The target was a bacterial HNH endonuclease signature motif containing protein.

Target sequence: MFGLGRHKSYITKEGYKQKYKPKSPEAREDGYVAVHRDVASRKIGRPLRANEVVHHRDGNKLNNRPSNLQVMTRKQHWRVHHPKNI

Starting minibinder: SEAERAIDRFDELLDQIVAGIVKTGVVSQKLLDEMFDALKGAGMSKDERSEHRTEVELRLKLAIKKGRSPADMLKVIKDYMKPIFDALKQ

The two are predicted to dock like this:
């Protein structure tokens, strides 16, 4: 079948996995979406806001299980990486 | 403000990236890096810069594939970044 597998997932240079899911509200015009954004938005039941980041709890950008993803504000995310005592 | 200066620098570098696309058909990785490095001065974290760099690069590559005009390329990226820039200014 010609065209089978043409919508393969891939990982960007920055380490973010992309998959073909044109029905995702987070999808780009080519039907691809960043997996962490798709999973996180489905977890919280709404699209991500511009001031929100998806935090990977274990630091592994390829671990996109819902339990590993936390949506937080930019300021909250900064504090995770810059604890108050530093 | 530092955020406004960083955003102005981002826009300048975006113009250069699109001009380079017109000339070569390629998205300059160096200019992409510089463009998002500039946003460090606006308080954008490394992870945020990394994520949005990926999104901008993919949108530019798609615009090239679809044969969009330079003006459309600029609009696509500016529309993507505007709510993010608005959030940085607050």
């Amino acid at each position: 079948m010609f065209g089978l597998g043409r919508h393969k997932s891939y990982i960007t240079k920055e380490g973010y996995k992309q998959k073909y899911k044109p029905k995702s509200p987070e999808a780009r015009e080519d039907g691809y979406v960043a997996v962490h954004r798709d999973v996180a938005s489905r977890k919280i039941g709404r699209p991500l806001r511009a001031n929100e980041v998806v935090h990977h709890r274990d630091g592994n950008k390829l671990n996109n299980r819902p339990s590993n993803l936390q949506v937080m504000t930019r300021k909250q995310h900064w504090r995770v990486h810059h604890p108050k005592n530093i | 403000s530092e955020a406004e200066r960083a955003i102005d620098r981002f826009d300048e570098l975006l113009d250069q990236i699109v001009a380079g696309i017109v000339k070569t058909g390629v998205v300059s990785q160096k200019l992409l890096d510089e463009m998002f490095d500039a946003l460090k001065g606006a308080g954008m974290s490394k992870d945020e810069r990394s994520e949005h760099r990926t999104e901008v690069e993919l949108r530019l590559k798609l615009a090239i594939k679809k044969g969009r005009s330079p003006a459309d390329m600029l609009k696509v990226i500016k529309d993507y970044m505007k709510p993010i820039f608005d959030a940085l200014k607050q």

Every structure and outcome here came from computation, and no affinity was measured.

## Variant 1: positions 50 and 54

We began with binder Ser50 to Ala and Thr54 to Glu, and predicted binding was far weaker. In the starting design, our initial template, both sat on helix 3. Ser50 hydrogen-bonded to target Glu14 and rested against Tyr16, while Thr54 lay against target Thr12. The variant could not be placed reliably, so either the missing serine hydroxyl or the larger, charged glutamate might have been responsible.

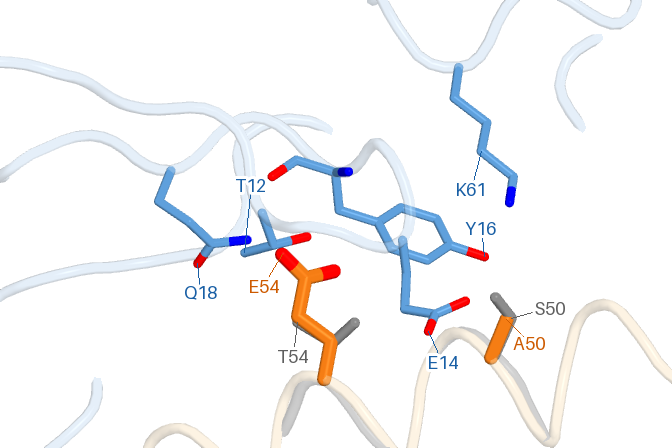
Ser50 to Ala and Thr54 to Glu laid onto the template's pose, with old side chains gray, new ones orange, and target residues including Thr12, Glu14 and Tyr16 blue. These views use one predicted model apiece and draw its polar contacts as dashes; the discussion ignores those that don't recur across predictions.

## Variant 2: positions 47 and 59

With Asp47 to Ser and Arg59 to Lys, also on helix 3, predicted affinity fell sharply. Asp47 had touched target His77 and used its backbone to hydrogen-bond to target Tyr16. Arg59 had leaned on target Arg28 despite their shared charge. Both replacements shortened a contacting side chain, but no dependable complex emerged to show which mattered.

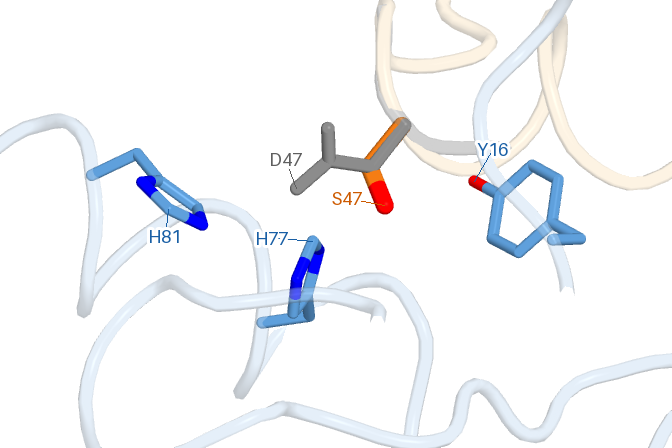
Asp47 to Ser overlaid on the template's pose, near target Tyr16, His77 and His81.

## Variant 3: positions 47 and 62

Asp47 to Leu with Leu62 to Asn left predicted binding essentially unchanged. Leu47 exchanged the aspartate's contacts for packing against target Val53 and His55. Farther along helix 3, Leu62 had lain against target Glu29 and Asp30; asparagine still touched Asp30 and now hydrogen-bonded to Glu29. Binder Ser50 also gained a hydrogen bond to target Tyr16. Gains and losses may have balanced, and the template was retained.

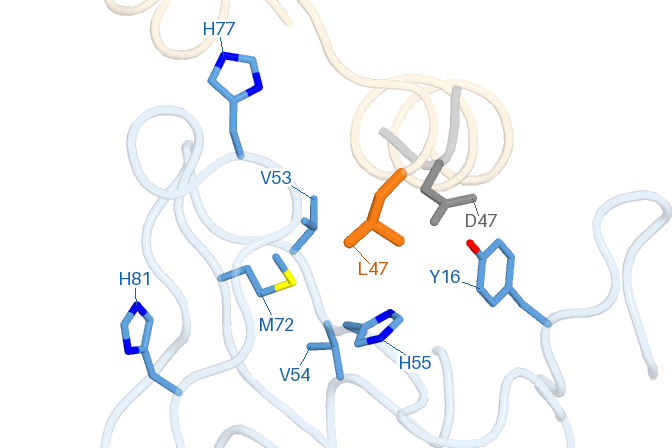
Asp47 to Leu among target Tyr16, Val53, His55 and His77.

## Variant 4: position 58

A single replacement, Leu58 to Asp, greatly reduced predicted binding. From the middle of helix 3, the leucine had nestled against target Tyr10 and Arg28. You might have expected an aspartate to pair with that arginine, yet no convincing binding mode appeared. A short, charged side chain probably could not stand in for leucine's nonpolar surface.

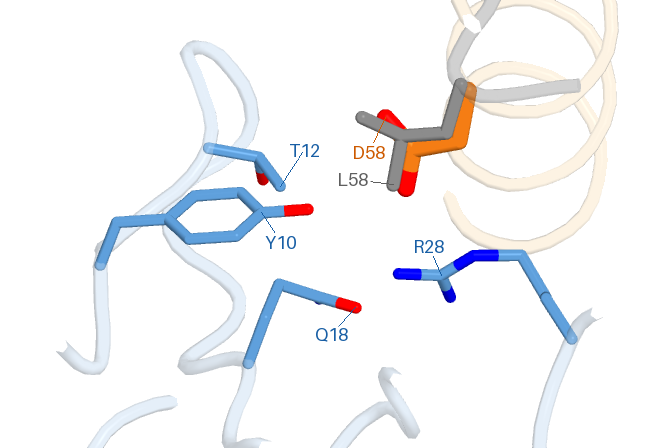
Leu58 to Asp beside target Tyr10, Thr12, Gln18 and Arg28.

## Variant 5: position 58

What about the opposite charge, Leu58 to Arg? The predicted effect was strongly negative, and the binder's placement was uncertain. Repulsion from target Arg28 could have contributed. With both charges faring badly, though, the simpler inference was that the patch around target Tyr10 preferred a hydrophobic partner.

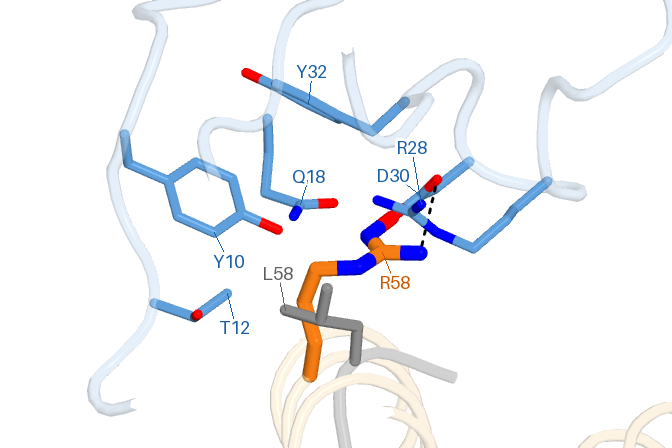
Leu58 to Arg near target Tyr10, Arg28, Asp30 and Tyr32.

## Variant 6: positions 54 and 58

Next came Thr54 to Tyr together with Leu58 to Asp, and predicted binding was much weaker. The original pair had covered target Thr12, Tyr10 and Arg28, whereas the new pair gave no trustworthy arrangement. Because Asp58 alone had already caused a large drop, we learned little about the tyrosine.

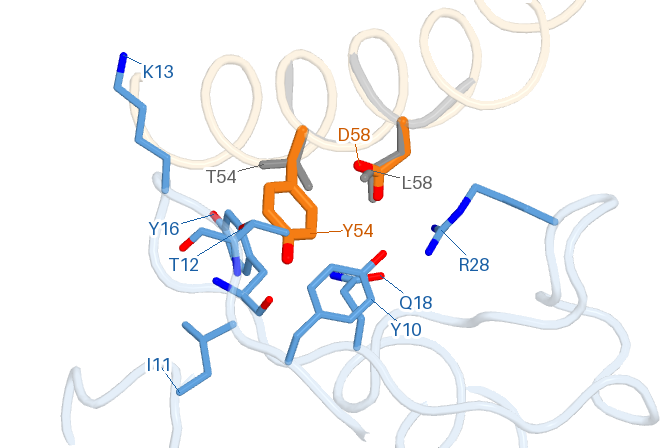
Thr54 to Tyr and Leu58 to Asp overlaid on the template's pose, by target Tyr10, Thr12 and Arg28.

## Variant 7: position 88

On helix 4, Leu88 to Lys made predicted affinity fall steeply. The leucine had rested against target Arg74, so lysine would have brought one positive charge toward another. Repulsion was a plausible explanation, although the modelled complex was too uncertain to confirm it.

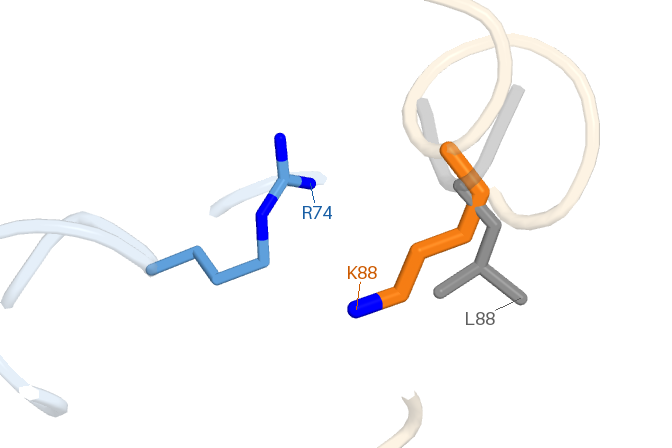
Leu88 to Lys next to target Arg74.

## Variant 8: positions 48 and 51

Back on helix 3, Glu48 to Gln and Glu51 to Ile had a large negative effect on predicted binding. Glu48 had contacted target Val53 and Arg74. Glu51 had made a salt bridge with target Arg37, hydrogen-bonded to His36 and touched Tyr16. The variant found no well-defined position, perhaps because it removed two negative charges facing arginines, and isoleucine's side chain could form neither polar bond.

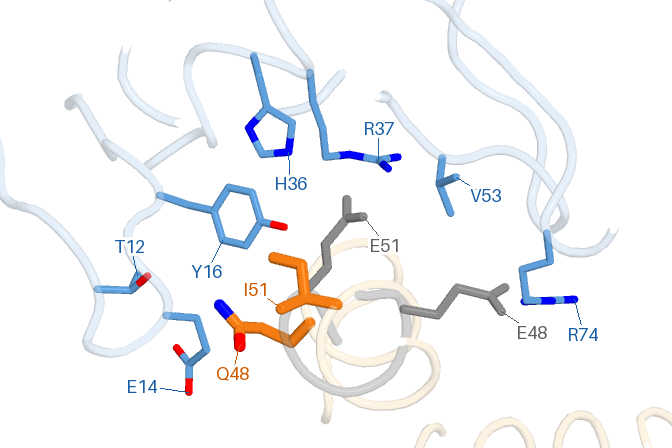
Glu48 to Gln and Glu51 to Ile with target Tyr16, His36, Arg37, Val53 and Arg74.

## Variant 9: position 88

With Leu88 to Val, predicted binding was stronger. The smaller valine only grazed target Arg74, where leucine had packed, and the backbone of binder Gly43 gained a hydrogen bond to that arginine. Trimming the side chain, without adding a charge as lysine had, may have let the arginine settle more favorably. This variant became the template.

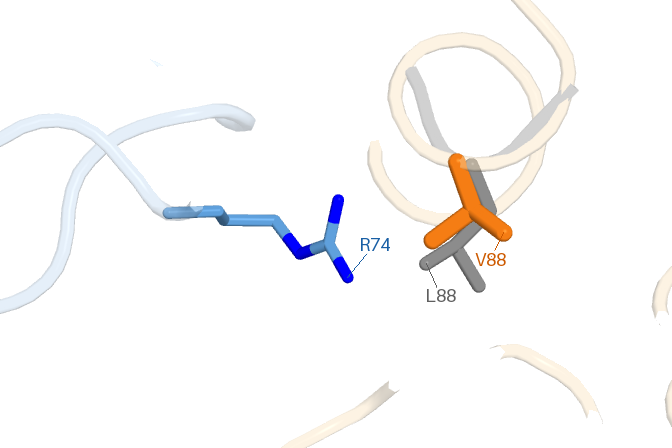
Leu88 to Val next to target Arg74.

## Variant 10: positions 47 and 57

Asp47 to Arg and Glu57 to Val, both on helix 3, sharply reduced predicted binding relative to the new template. Glu57 had sat near the like-charged target Glu14, so removing its charge looked harmless. Arginine, however, might have been too bulky or too positive for Asp47's place beside target Tyr16 and His77. No reliable structure resulted, and the two effects could not be separated.

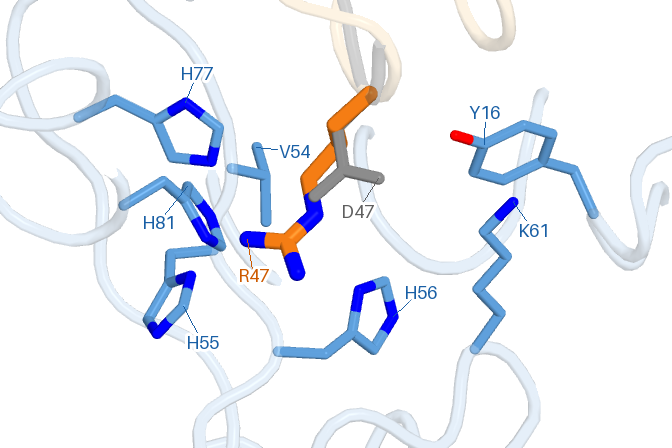
Asp47 to Arg overlaid on the template's pose, near target Tyr16, His55, His56 and His77.

## Variant 11: positions 48 and 62

After Glu48 to Arg and Leu62 to Ser, predicted affinity fell a long way. In this template, Glu48 lay against target Val53 and formed a salt bridge with Arg74, an attraction that charge reversal would probably have turned into repulsion. Serine also offered less surface to target Glu29 and Asp30. Both explanations remained tentative, since the binder had no clear placement.

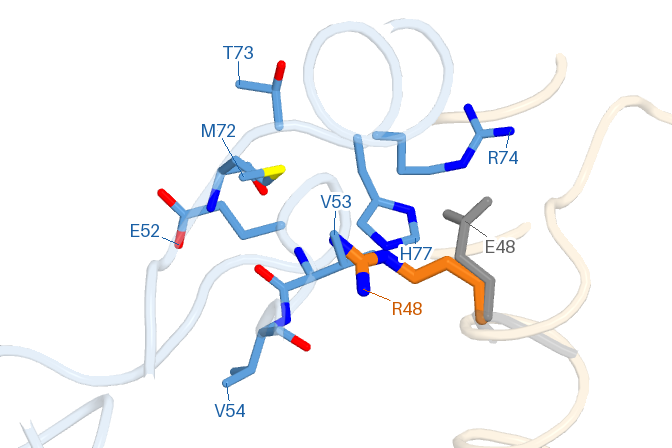
Glu48 to Arg overlaid on the template's pose, near target Val53, Arg74 and His77.

## Variant 12: positions 29 and 42

On helix 2, Gln29 to Asn and Ala42 to Gly left predicted binding far weaker. Gln29 had hydrogen-bonded to target Lys13, which the shorter asparagine hardly reached. Glycine lost alanine's faint contact with target Arg74 and may have loosened the helix. The changes extended to helix 3, where Asp47 lost its backbone hydrogen bond to target Tyr16 and Glu51 stopped packing against that tyrosine.

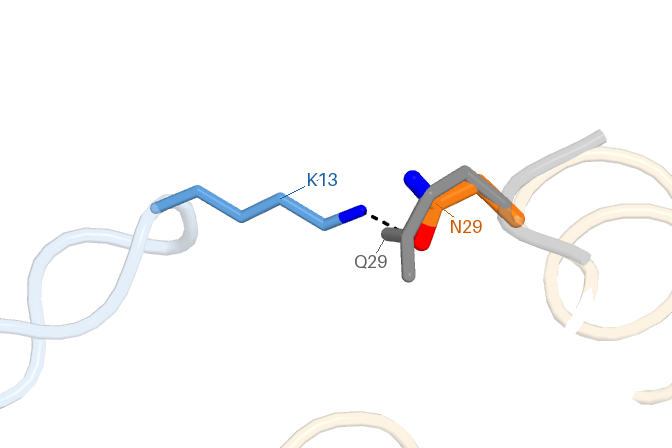
Gln29 to Asn beside target Lys13.

## Variant 13: position 84

Ile84 to Val, on helix 4, reduced predicted binding. The replacement removed just one carbon, and both side chains only brushed target Ala50. The contacts did not explain the decline.

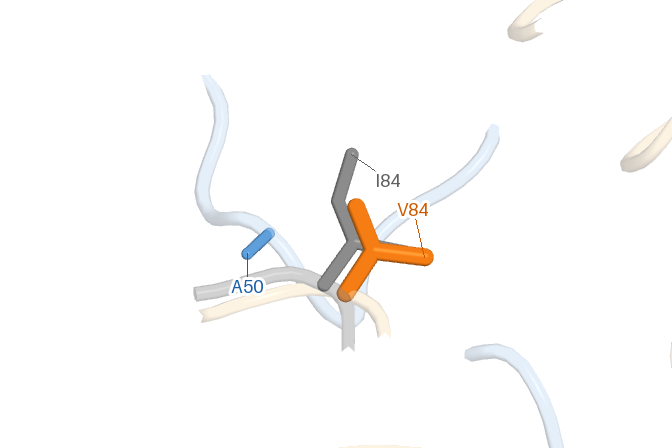
Ile84 to Val beside target Ala50.

## Variant 14: positions 51 and 83

For Glu51 to Asn with Pro83 to Trp, the predicted effect was heavily negative. Neutral asparagine could not preserve Glu51's salt bridge to target Arg37 and might have missed its contacts with His36 and Tyr16. On helix 4, tryptophan added considerable bulk where proline had met target Ala50. Either could have explained why no credible complex formed in the prediction.

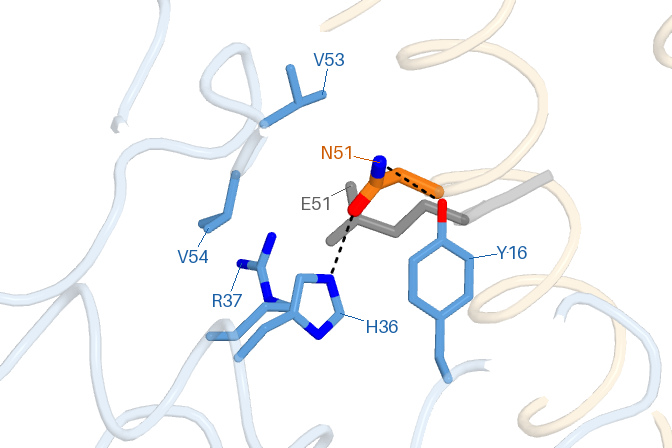
Glu51 to Asn with target Tyr16, His36 and Arg37.

## Variant 15: positions 29 and 36

On helix 2, Gln29 to Glu came with Phe36 to Lys, and predicted affinity rose. The binder's new Glu29 formed a salt bridge with target Lys13 in place of a hydrogen bond. Phe36 had made no consistent target contact, but Lys36 paired with target Glu14. Matching these adjacent, opposite charges probably helped, though neither replacement was tested alone.

Elsewhere on the binder, Ser50 regained its hydrogen bond to target Glu14, and Arg59's charge no longer sat close to that of target Arg28. On the other hand, binder Asp33 now lay near the like-charged target Glu14, and Gly43 lost its bond to target Arg74. Both replacements joined Val88 in the template.

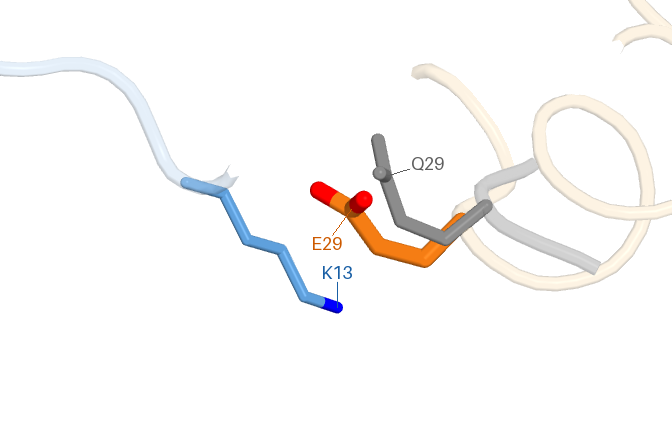
Gln29 to Glu beside target Lys13.

## Variant 16: positions 47 and 51

Asp47 to Glu and Glu51 to Asp swapped the lengths of two acids, and predicted binding improved. Glu47 kept the backbone hydrogen bond to target Tyr16 and added hydrogen bonds to target His55, His77 and the backbone of His56. Asp51 gave up packing against target Tyr16 and His36, yet retained the hydrogen bond to His36 and the salt bridge to Arg37.

Nearby, binder Thr54 settled against target Tyr16 and Glu55 gained packing and a salt bridge with target Arg37, while Ser50 lost its packing against target Glu14. One reading was that position 47 benefited from reach, while a shorter acid at 51 made room for its neighbors. The pair entered the template together.

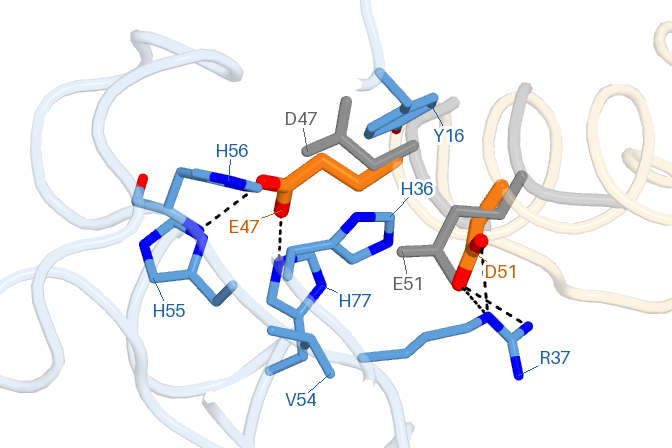
Asp47 to Glu and Glu51 to Asp among target Tyr16, His36, Arg37, His55, His56 and His77.

## Variant 17: positions 53 and 55

With Arg53 to Leu and Glu55 to Phe on helix 3, predicted binding was much weaker. Arg53 had formed a salt bridge with target Glu14, albeit close to the positive Lys13, and Glu55 had paired with target Arg28 and Arg37. Hydrophobic side chains could supply none of those bridges, which probably explained the lack of a dependable binding mode.

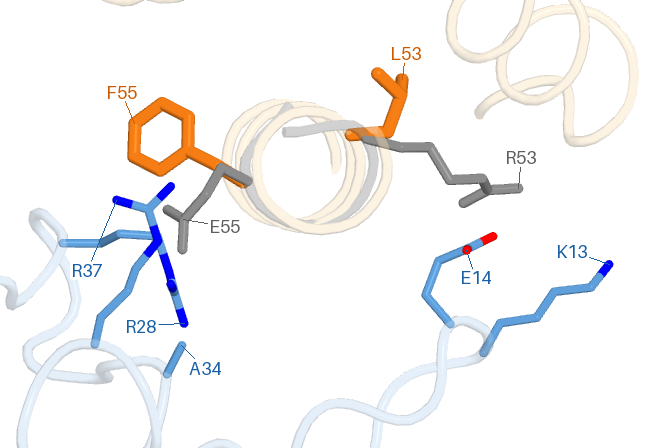
Arg53 to Leu and Glu55 to Phe overlaid on the template's pose, by target Lys13, Glu14, Arg28 and Arg37.

## Variant 18: positions 50 and 51

When Ser50 to Ala was combined with Asp51 to Glu, predicted affinity fell. Alanine touched target Glu14 and Tyr16 but lacked serine's hydrogen bond to Glu14. Glu51 kept the bonds to target His36 and Arg37. However, binder Glu55 lost its packing and salt bridge with Arg37, and Glu47 lost its bond to the backbone of target His56. That fitted the idea of a shorter acid accommodating its neighbors, although the missing hydroxyl could also have mattered.

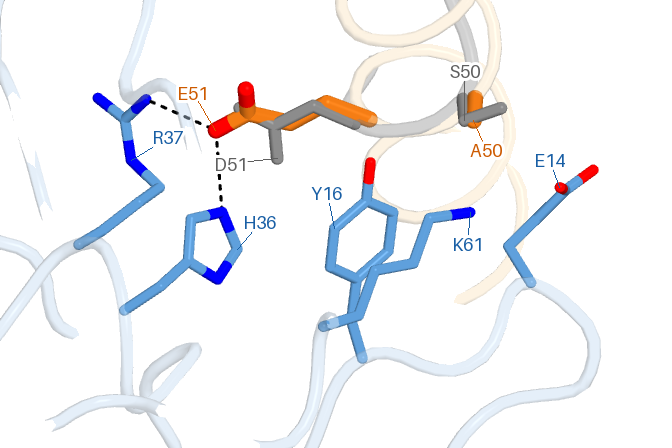
Ser50 to Ala and Asp51 to Glu with target Glu14, Tyr16, His36 and Arg37.

## What the predictions favored

The best design overall was variant 16, with far stronger predicted binding than the start. It carried Gln29 to Glu, Phe36 to Lys, Asp47 to Glu, Glu51 to Asp and Leu88 to Val.

Final sequence: SEAERAIDRFDELLDQIVAGIVKTGVVSEKLLDEMKDALKGAGMSKEERSDHRTEVELRLKLAIKKGRSPADMLKVIKDYMKPIFDAVKQ

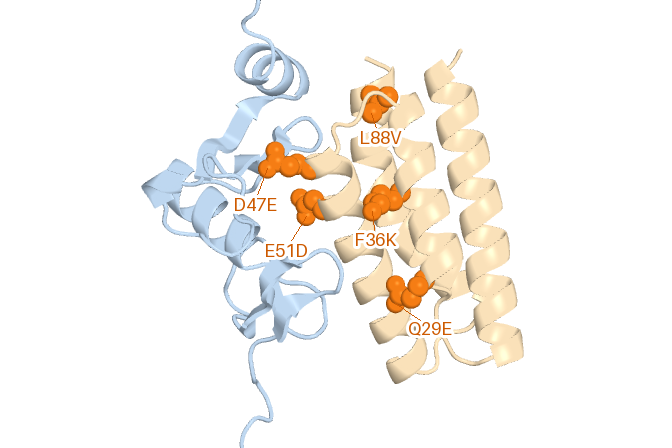
The whole final complex, with the target pale blue, the binder pale orange and side chains that differ from the start as orange spheres.

So what did this target want? Binder helix 3 carried most of the interface, and the predictions favored a row of acids along it: Glu47 toward target His55 and His77, Glu48 toward Arg74, the shorter Asp51 toward His36 and Arg37, and Glu55 toward Arg28 and Arg37. They also favored hydrophobic Leu58 against target Tyr10 and Arg28. The best design kept small hydroxyl-bearing side chains at binder positions 50 and 54, and Arg53 facing target Glu14.

On the flanking helices, the predictions preferred an acid at binder position 29 with a base at 36, opposite target Lys13 and Glu14, along with isoleucine at 84 and the compact, neutral valine at 88.

The clearest things to avoid were a charge of either sign at binder position 58 and lysine at 88. Paired replacements also argued, less directly, against neutralizing or reversing the row of acids, placing arginine at 47, or shortening positions 29 and 42 together.